# Minibinder design against a Rhodanobacter DUF2383 protein

The target was a DUF2383 domain-containing protein from an unclassified Rhodanobacter.

Target sequence: MAPSLTDAICNPLIRRGIDLCRLYRHAARAVGEPGLRAVLDEDAQSLAVLVAELQHEVGLAGGTPRTHGSWRAALRCRMVDGMAHAATRRDHTWIHALAQDEAGLLRAFEHAIARLPAESARGLRRQLPRLRGIHLDMHDLDGAAQS

Starting binder sequence: DREAEIRAYQRFKHILEFFEKFLENERSLESIRRLLENILRRLERRDPELYDELERRAKRAFSINDPDRLRRAVRDIIRELIEIIDELIRRLRR

A model of the two together, with the target as the first chain:
Amino acid sequence: MAPSLTDAICNPLIRRGIDLCRLYRHAARAVGEPGLRAVLDEDAQSLAVLVAELQHEVGLAGGTPRTHGSWRAALRCRMVDGMAHAATRRDHTWIHALAQDEAGLLRAFEHAIARLPAESARGLRRQLPRLRGIHLDMHDLDGAAQS
Amino acid sequence: DREAEIRAYQRFKHILEFFEKFLENERSLESIRRLLENILRRLERRDPELYDELERRAKRAFSINDPDRLRRAVRDIIRELIEIIDELIRRLRR
């Protein structure tokens, strides 16, 4: 029996979602502005829900859902934290890093959806409004920070 | 869903609060105008009727060529939006 195409595509996306959620949580603790902290905390929670829903779907399909992020993500958190401490504008450094990484995840979802049959892509497509909302907010915040 | 709508307005308010802080130190006409464009785009998506009410005032602000006057106009727009959002949240919580 061939392995589920959904499992083979979903688990790498789950891992990246875990990695991004970790980065958002770290950023929320590191930024100074309370309004920004609230937005980033909400994004971290939204990403945690995305991960949990995909993990659930992998399990329902008979697969073994990914539960851990990567060591690369831990390194990424440390690198951004170091750059933010060295920067004149700490919050802007975090916003820029988050905007890059969330855009990457959104693109990975869109790529995966384009390569799957419609029925197989349904769970991923359901997450697009969540990811696109985060993307629009980060684009707006990053644009302001670069002024 | 009423709670989802409250959360969406709270999120918009938090973004506006961040923009207000950013604006305090901004000196470039171009970056202040870009911030106003960002606010208006977000408002149009969130609340098109309120966007329609504010659009003419925003148009007048875009033609301001003095950075200090433009900053004050945009700050006043931000503060008014925050007040309106606070009132909308209070009504939704009733």
């Amino acid at each position: 029996m061939a392995p589920s195409l959904t499992d083979a595509i979903c688990n790498p996306l789950i891992r990246r979602g875990i990695d991004l959620c970790r980065l958002y949580r770290h950023a929320a603790r590191a930024v100074g502005e309370p309004g920004l902290r609230a937005v980033l905390d909400e994004d971290a929670q939204s990403l945690a829900v995305l991960v949990a829903e995909l993990q659930h779907e992998v399990g329902l399909a008979g697969g073994t859902p990914r539960t851990h992020g990567s060591w690369r993500a831990a390194l990424r958190c440390r690198m951004v934290d170091g750059m933010a401490h060295a920067a004149t504008r700490r919050d802007h450094t975090w916003i820029h890093a988050l905007a890059q990484d969330e855009a990457g995840l959104l693109r990975a979802f869109e790529h995966a959806i384009a390569r799957l049959p419609a029925e197989s892509a349904r769970g991923l497509r359901r997450q697009l409004p969540r990811l696109r909302g985060i993307h629009l907010d980060m684009h707006d915040l990053d644009g302001a920070a670069q002024s | 869903d009423r709670e989802a709508e409250i959360r969406a307005y709270q999120r918009f308010k938090h973004i506006l609060e961040f923009f207000e802080k950013f604006l305090e130190n901004e000196r470039s006409l171009e970056s202040i105008r870009r911030l106003l464009e960002n606010i208006l785009r977000r408002l149009e998506r969130r609340d098109p009727e309120l966007y329609d009410e504010l659009e003419r005032r925003a148009k007048r602000a875009f033609s301001i060529n003095d950075p200090d006057r433009l900053r004050r106009a945009v700050r006043d727009i931000i503060r008014e939006l925050i007040e309106i959002i606070d009132e909308l949240i209070r009504r939704l919580r009733r």

All structures were generated computationally, and the binding effects were predicted from those modelled interfaces rather than measured.

## F19L

For F19L, the predicted binding verdict was neutral. The mutation replaced an aromatic ring in the binder's first helix with a smaller aliphatic side chain. Neither version docked convincingly, so there were no reliable contacts to compare, and the starting design remained the template.

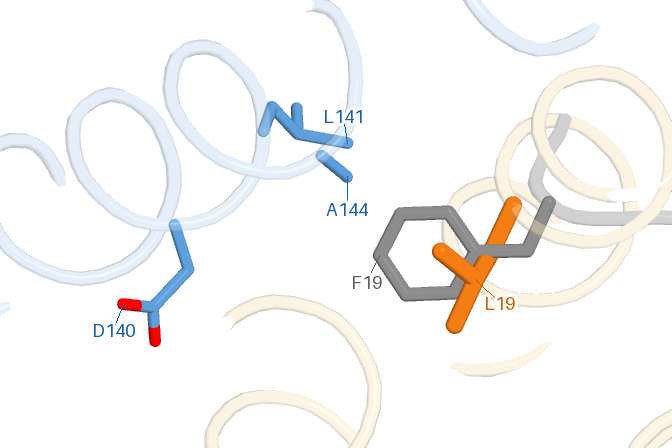
F19L near target Asp140, Leu141 and Ala144, with the old side chain in gray, the new one in orange and target residues in blue. Here and below, any dashes link polar atoms that lie close in one sampled model; a bond that most other predictions lack is treated as absent in the text.

## R7V/F18G/F19Y/K21R

R7V/F18G/F19Y/K21R, all in the first helix, was likely a setback. The binder still had no dependable placement, so contacts could not explain the drop. Glycine tends to destabilize helices, but no single mutation could be blamed, and the set was discarded.

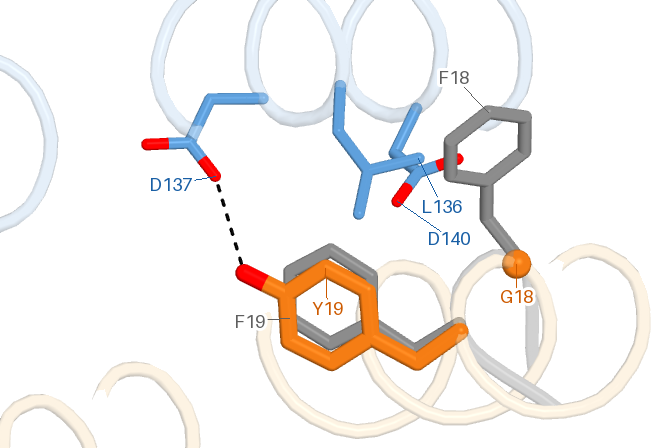
F18G and F19Y near target Leu136, Asp137 and Asp140, with the old binder laid onto the new pose.

## R7S/F22E/E26S/R94A

With R7S/F22E/E26S/R94A on the binder, predicted binding went up, and this variant became the template. A well-defined complex now emerged. In the first helix, binder Glu22 formed a salt bridge with target Arg89 and both hydrogen-bonded to and rested against target His92. Binder Ser26, in the following loop, grazed target Ser147, while binder Ser7 and Ala94 made no consistent contact.

A carboxylate plausibly suited that polar, basic patch better than phenylalanine did. The mutations arrived together, however, so Glu22 could not be given the credit alone.

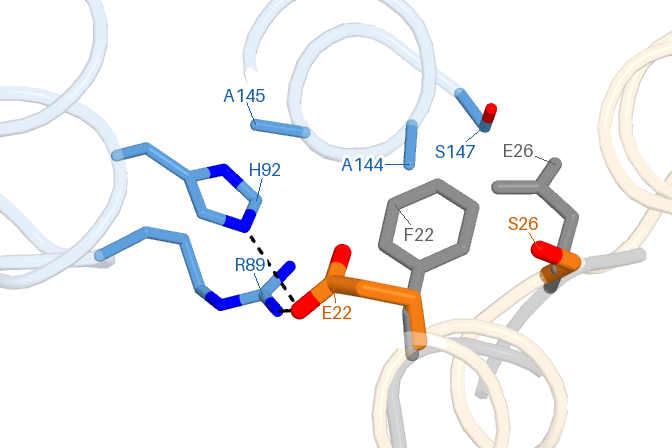
F22E and E26S with target Arg89, His92, Ala144, Ala145 and Ser147.

## E17L

The prediction for E17L was unfavorable, and the template kept its glutamate. Both side chains at this first-helix position only skimmed target Glu33 and Gly35, so the contacts did not account for the loss. Leucine may simply have been too exposed at the rim to gain from being hydrophobic.

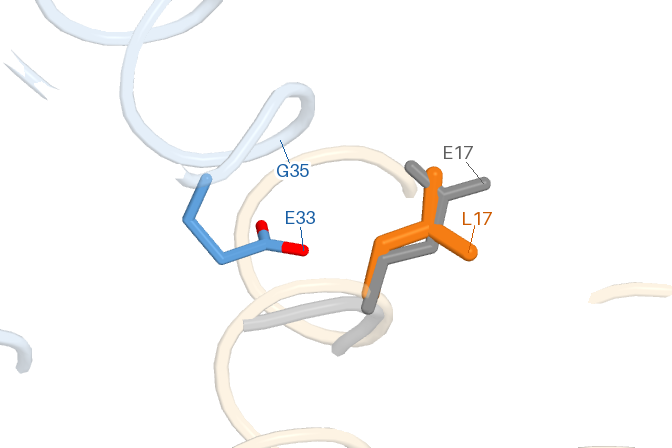
E17L beside target Glu33 and Gly35.

## H14G/P48A/E55I/R56E

H14G/P48A/E55I/R56E was likely a wash and was not adopted. In the first helix, binder His14 had lain against target Gly35 and Ala38, whereas glycine only brushed target Gly35, Leu36 and Val39. The other mutations sat in the third helix, without any lasting target contact.

Elsewhere, binder Arg11 traded its salt bridge to target Glu42 for packing, and binder Ser7 gained a hydrogen bond to the same glutamate. Binder Arg41 lost a salt bridge to target Asp140. The interface appeared to absorb these rearrangements.

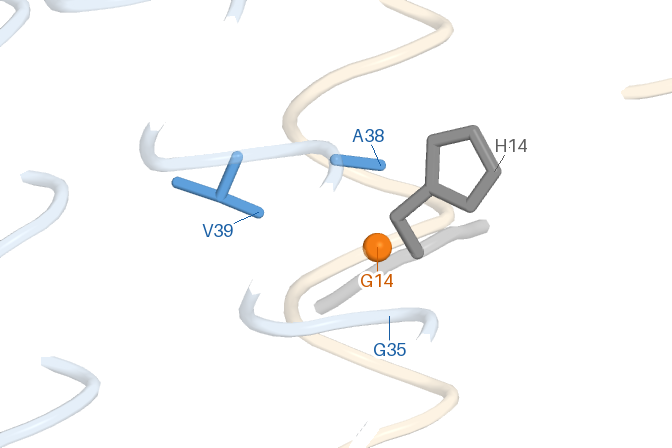
H14G with target Gly35, Ala38 and Val39.

## F18L

F18L sent predicted binding far below that of the template and was rejected. Binder Phe18, in the first helix, had nestled against target Glu33, Leu36, Ile95 and Leu141, a largely hydrophobic patch. With leucine, the binder no longer docked reliably. Since leucine is also hydrophobic, the ring's size and flat shape probably mattered.

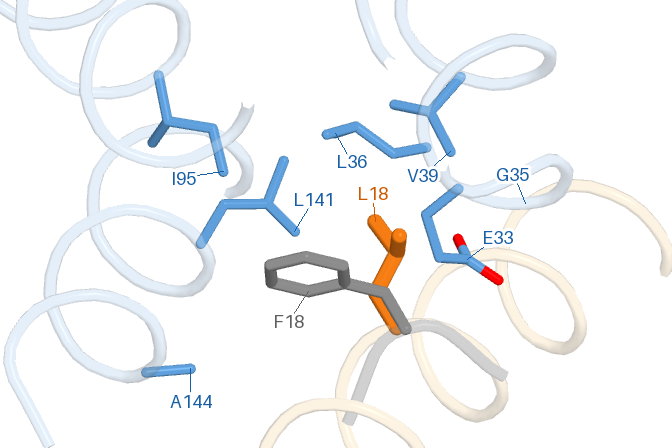
F18L laid onto the earlier design's pose, with target residues including Glu33, Leu36, Ile95 and Leu141.

## F18H

The computed verdict on F18H was unfavorable, so Phe18 stayed. Binder His18 hydrogen-bonded to target Glu33, including its backbone, and still packed against that residue and target Leu141. It lost the contacts with target Leu36 and Ile95. A flat ring seemed enough to hold the complex together, but the new polar bonds apparently did not repay the lost hydrophobic burial.

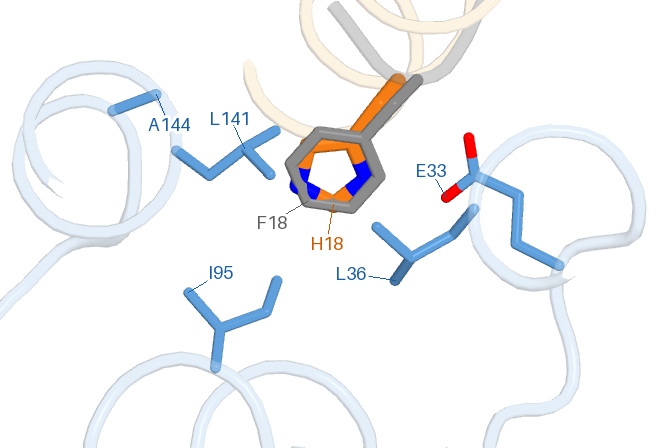
F18H with target Glu33, Leu36, Ile95, Leu141 and Ala144.

## R45E

R45E was predicted to be a major setback and was dropped. From the second helix, binder Arg45 had leaned on target Leu136 and formed a salt bridge with target Asp140. The glutamate variant had no trustworthy binding mode. Charge reversal removed that pairing and probably added repulsion from the target's acidic surface.

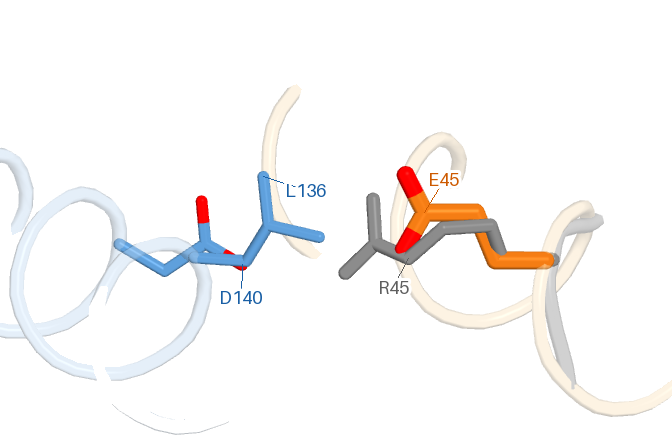
R45E laid onto the earlier design's pose, with target Leu136 and Asp140.

## R11I/S26Y/N38L/R42N

With R11I/S26Y/N38L/R42N, predicted binding stayed about level, leaving the template unchanged. In the first helix, binder Arg11 had formed salt bridges with target Glu42, Asp43 and Asp137, while isoleucine merely packed against Glu42. In the second helix, binder Arg42 had paired with target Asp137 and Asp140, while asparagine kept packing against Asp140 and hydrogen-bonded to it.

Binder Tyr26 reached the backbone of target Ala144 with a hydrogen bond and lay against target Ser147. Binder Leu38 settled onto target Asp140, Gly143 and Ala144, which asparagine had only grazed. Binder Phe18 also gained contact with target Ala144, binder Arg46 paired with target Asp137, and binder Ser31 left target Ser147. The gains may have offset the lost salt bridges, though the individual effects could not be separated.

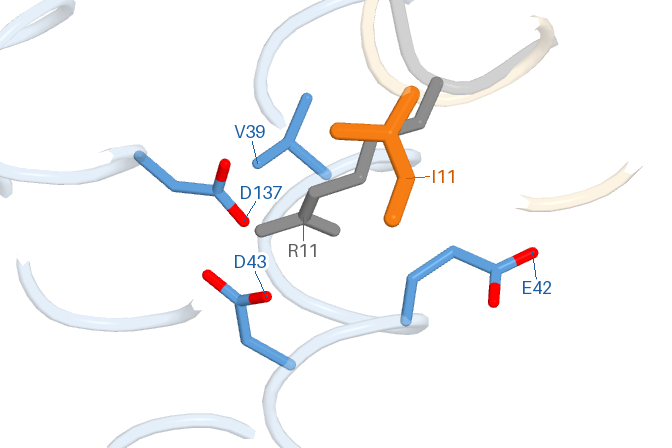
R11I with target Val39, Glu42, Asp43 and Asp137.

## R45V

R45V came out unfavorably in the prediction and was not kept. The short, neutral valine lost the contacts that binder Arg45 had made with target Leu136 and Asp140. The penalty was smaller than with glutamate, which suggested that losing arginine's reach and charge was costly and that a negative charge cost more still.

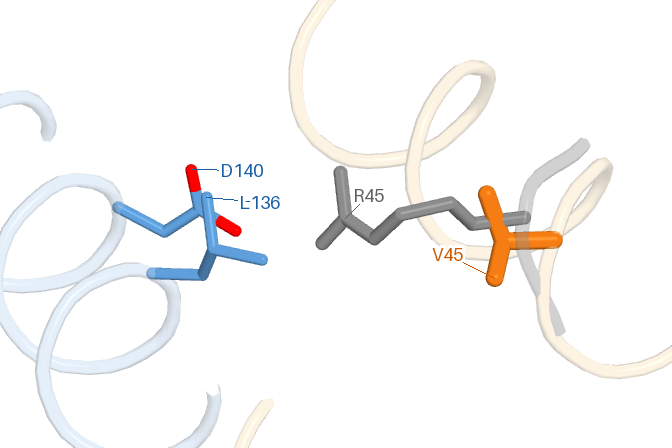
R45V with target Leu136 and Asp140.

## S31D/R34V/N38S/R42G

S31D/R34V/N38S/R42G, all in the second helix, was likely a severe setback and was discarded. In the template, binder Ser31 had rested on target Ser147, binder Arg34 and Asn38 had lightly touched the target's C-terminal stretch, and binder Arg42 had paired with target Asp137 and Asp140.

The variant had no convincing placement. Removing positive charge, adding an acid and putting glycine in a helix could each have contributed.

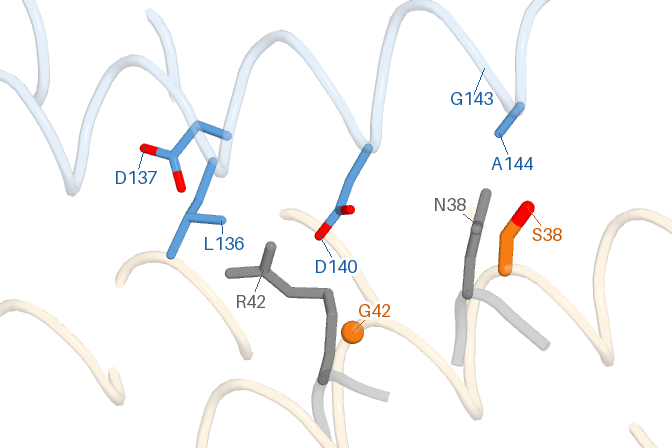
R42G and N38S with target Leu136, Asp137, Asp140, Gly143 and Ala144.

## R11M

R11M lowered predicted binding relative to the template, so Arg11 was retained. Methionine is long and flexible but cannot form arginine's salt bridges with target Glu42, Asp43 and Asp137, and the docking became uncertain. The charge probably helped here. Isoleucine had been tolerated at this position, but alongside other mutations that may have compensated.

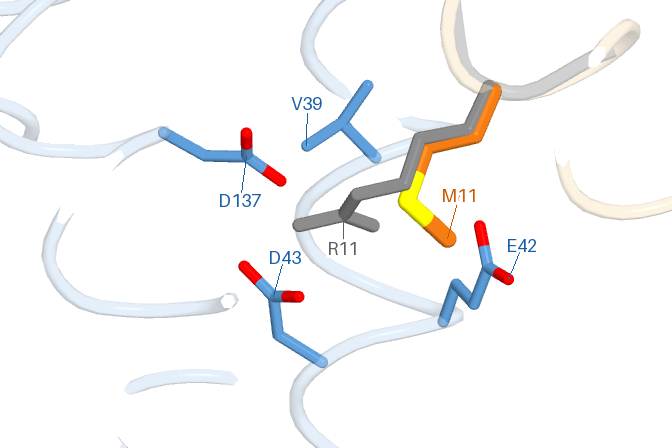
R11M laid onto the earlier design's pose, with target Val39, Glu42, Asp43 and Asp137.

## S26K

The predicted verdict on S26K was strongly favorable, and it became the template. Binder Ser26 had only grazed target Ser147, whereas lysine extended from the loop to hydrogen-bond with the backbone of target Ala144 and Gln146. A target helix ends there, and exposed carbonyls at a helix's C-terminus generally suit a positive amine. That may explain the gain, though the neutral Tyr26 had never been tested alone for comparison.

Binder Asn25 also gained contact with target Arg89, and binder Arg34 hydrogen-bonded to the backbone of target Ser147. Binder Lys21 and Ser31 lost their packing against target Glu33 and Ser147, respectively.

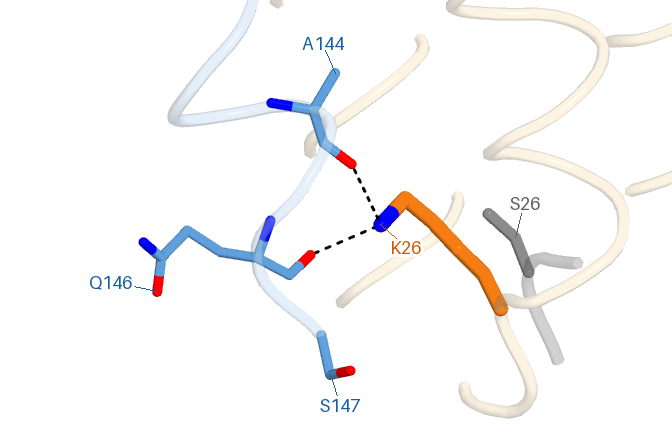
S26K with target Ala144, Gln146 and Ser147.

## N38I

N38I was likely an improvement and was carried forward. In the current template, binder Asn38 had touched target Asp140 and hydrogen-bonded to its backbone. Isoleucine gave up that bond but covered target Asp140, Gly143 and Ala144. Glycine and alanine leave a shallow surface on a helix, which probably favored a nonpolar partner. Leucine had made the same contacts earlier, with its effect obscured by accompanying mutations.

Binder Lys21 regained contact with target Glu33, and binder Arg42 packed against target Asp140. Binder Ile15 and Phe19 lost contact with target Leu141 and Asp140, respectively.

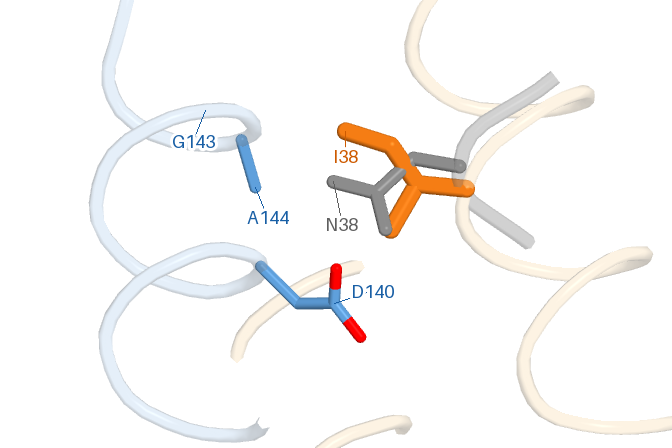
N38I with target Asp140, Gly143 and Ala144.

## N25R

N25R left predicted binding essentially flat and was not adopted. At the end of the first helix, binder Asn25 had only lightly touched target Arg89 in this template. Arginine brought a like charge close to that residue, while binder Glu22 gained contact with target Ala145. Any repulsion was apparently mild or offset.

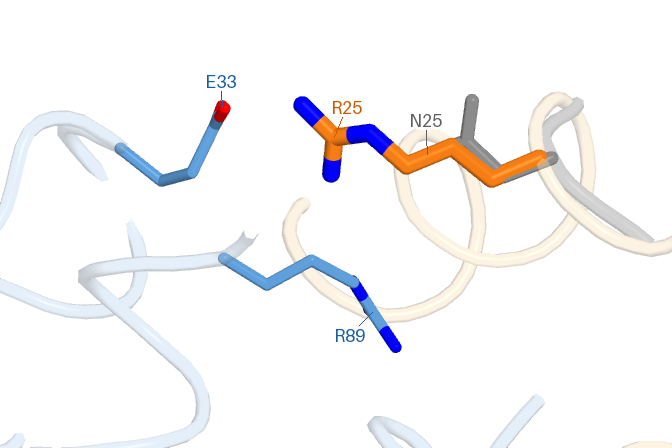
N25R with target Glu33 and Arg89.

## Q10R

The computed verdict on Q10R was neutral, and the template kept its glutamine. Neither side chain at this first-helix position engaged the target consistently, although binder Ile15 picked up contact with target Asp137. Extra positive charge seemed to offer little without a direct partner.

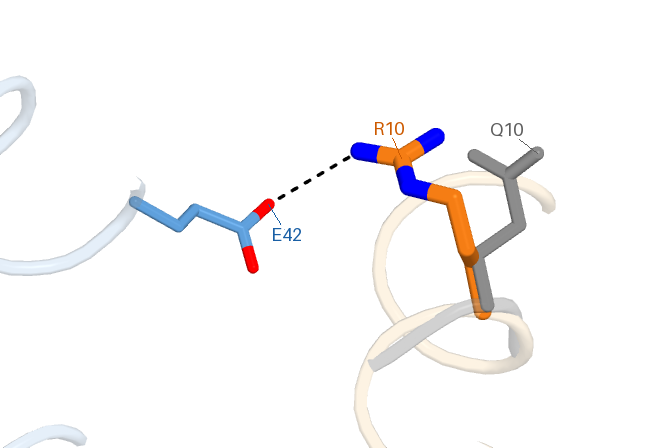
Q10R with target Glu42.

## K21Y

K21Y was likely an improvement and became the template. Both lysine and tyrosine packed from the first helix against target Glu33, and the lysine had shown no salt bridge that could be lost. Binder Ile15 gained contact with target Asp137, and binder Phe19 with target Asp140. The broader, stiffer ring may have seated the helix better, although the unchanged partner at position 21 did not itself explain the gain.

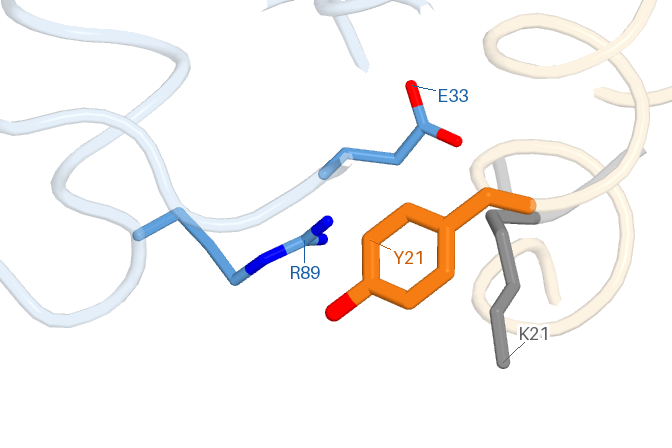
K21Y with target Glu33 and Arg89.

## The resulting design

The best design overall carried R7S/K21Y/F22E/E26K/N38I/R94A, with position 26 having passed through serine. It had a confidently modelled interface and was predicted to bind far better than the starting design.

Final binder sequence: DREAEISAYQRFKHILEFFEYELENKRSLESIRRLLEIILRRLERRDPELYDELERRAKRAFSINDPDRLRRAVRDIIRELIEIIDELIRRLRA

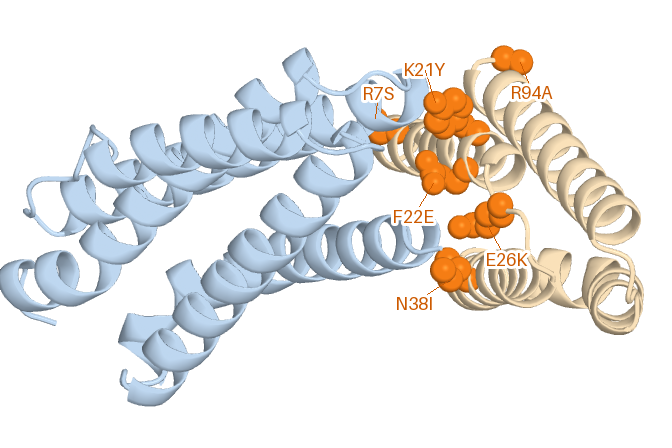
The whole final complex, with the target in pale blue, the binder in pale orange and side chains that differ from the start as orange spheres.

## What the target wanted from a binder

The predictions favored a large, nonpolar aromatic ring at binder position 18, set against target Leu36, Ile95 and Leu141. Around it, binder His14, Ile15, Phe19 and Leu35 supplied further packing. Tyrosine was preferred to lysine at position 21, against target Glu33, and isoleucine to asparagine at position 38, over target Gly143 and Ala144.

They also favored long, positive side chains facing the target's acids: binder Arg11 toward target Glu42, Asp43 and Asp137, and binder Arg45 toward target Asp140. Binder Arg42 joined this network, and binder Lys26 suited the backbone at the end of the target's last helix. Binder Glu22 complemented target Arg89 and His92, although neither its contribution nor that of Arg42 was isolated.

The predictions argued against a smaller or more polar residue at binder position 18, an uncompensated loss of charge at 11, a short or acidic residue at 45, and leucine at the rim position 17. Adding arginine at 10 or 25, where it found no acidic partner, brought no predicted benefit.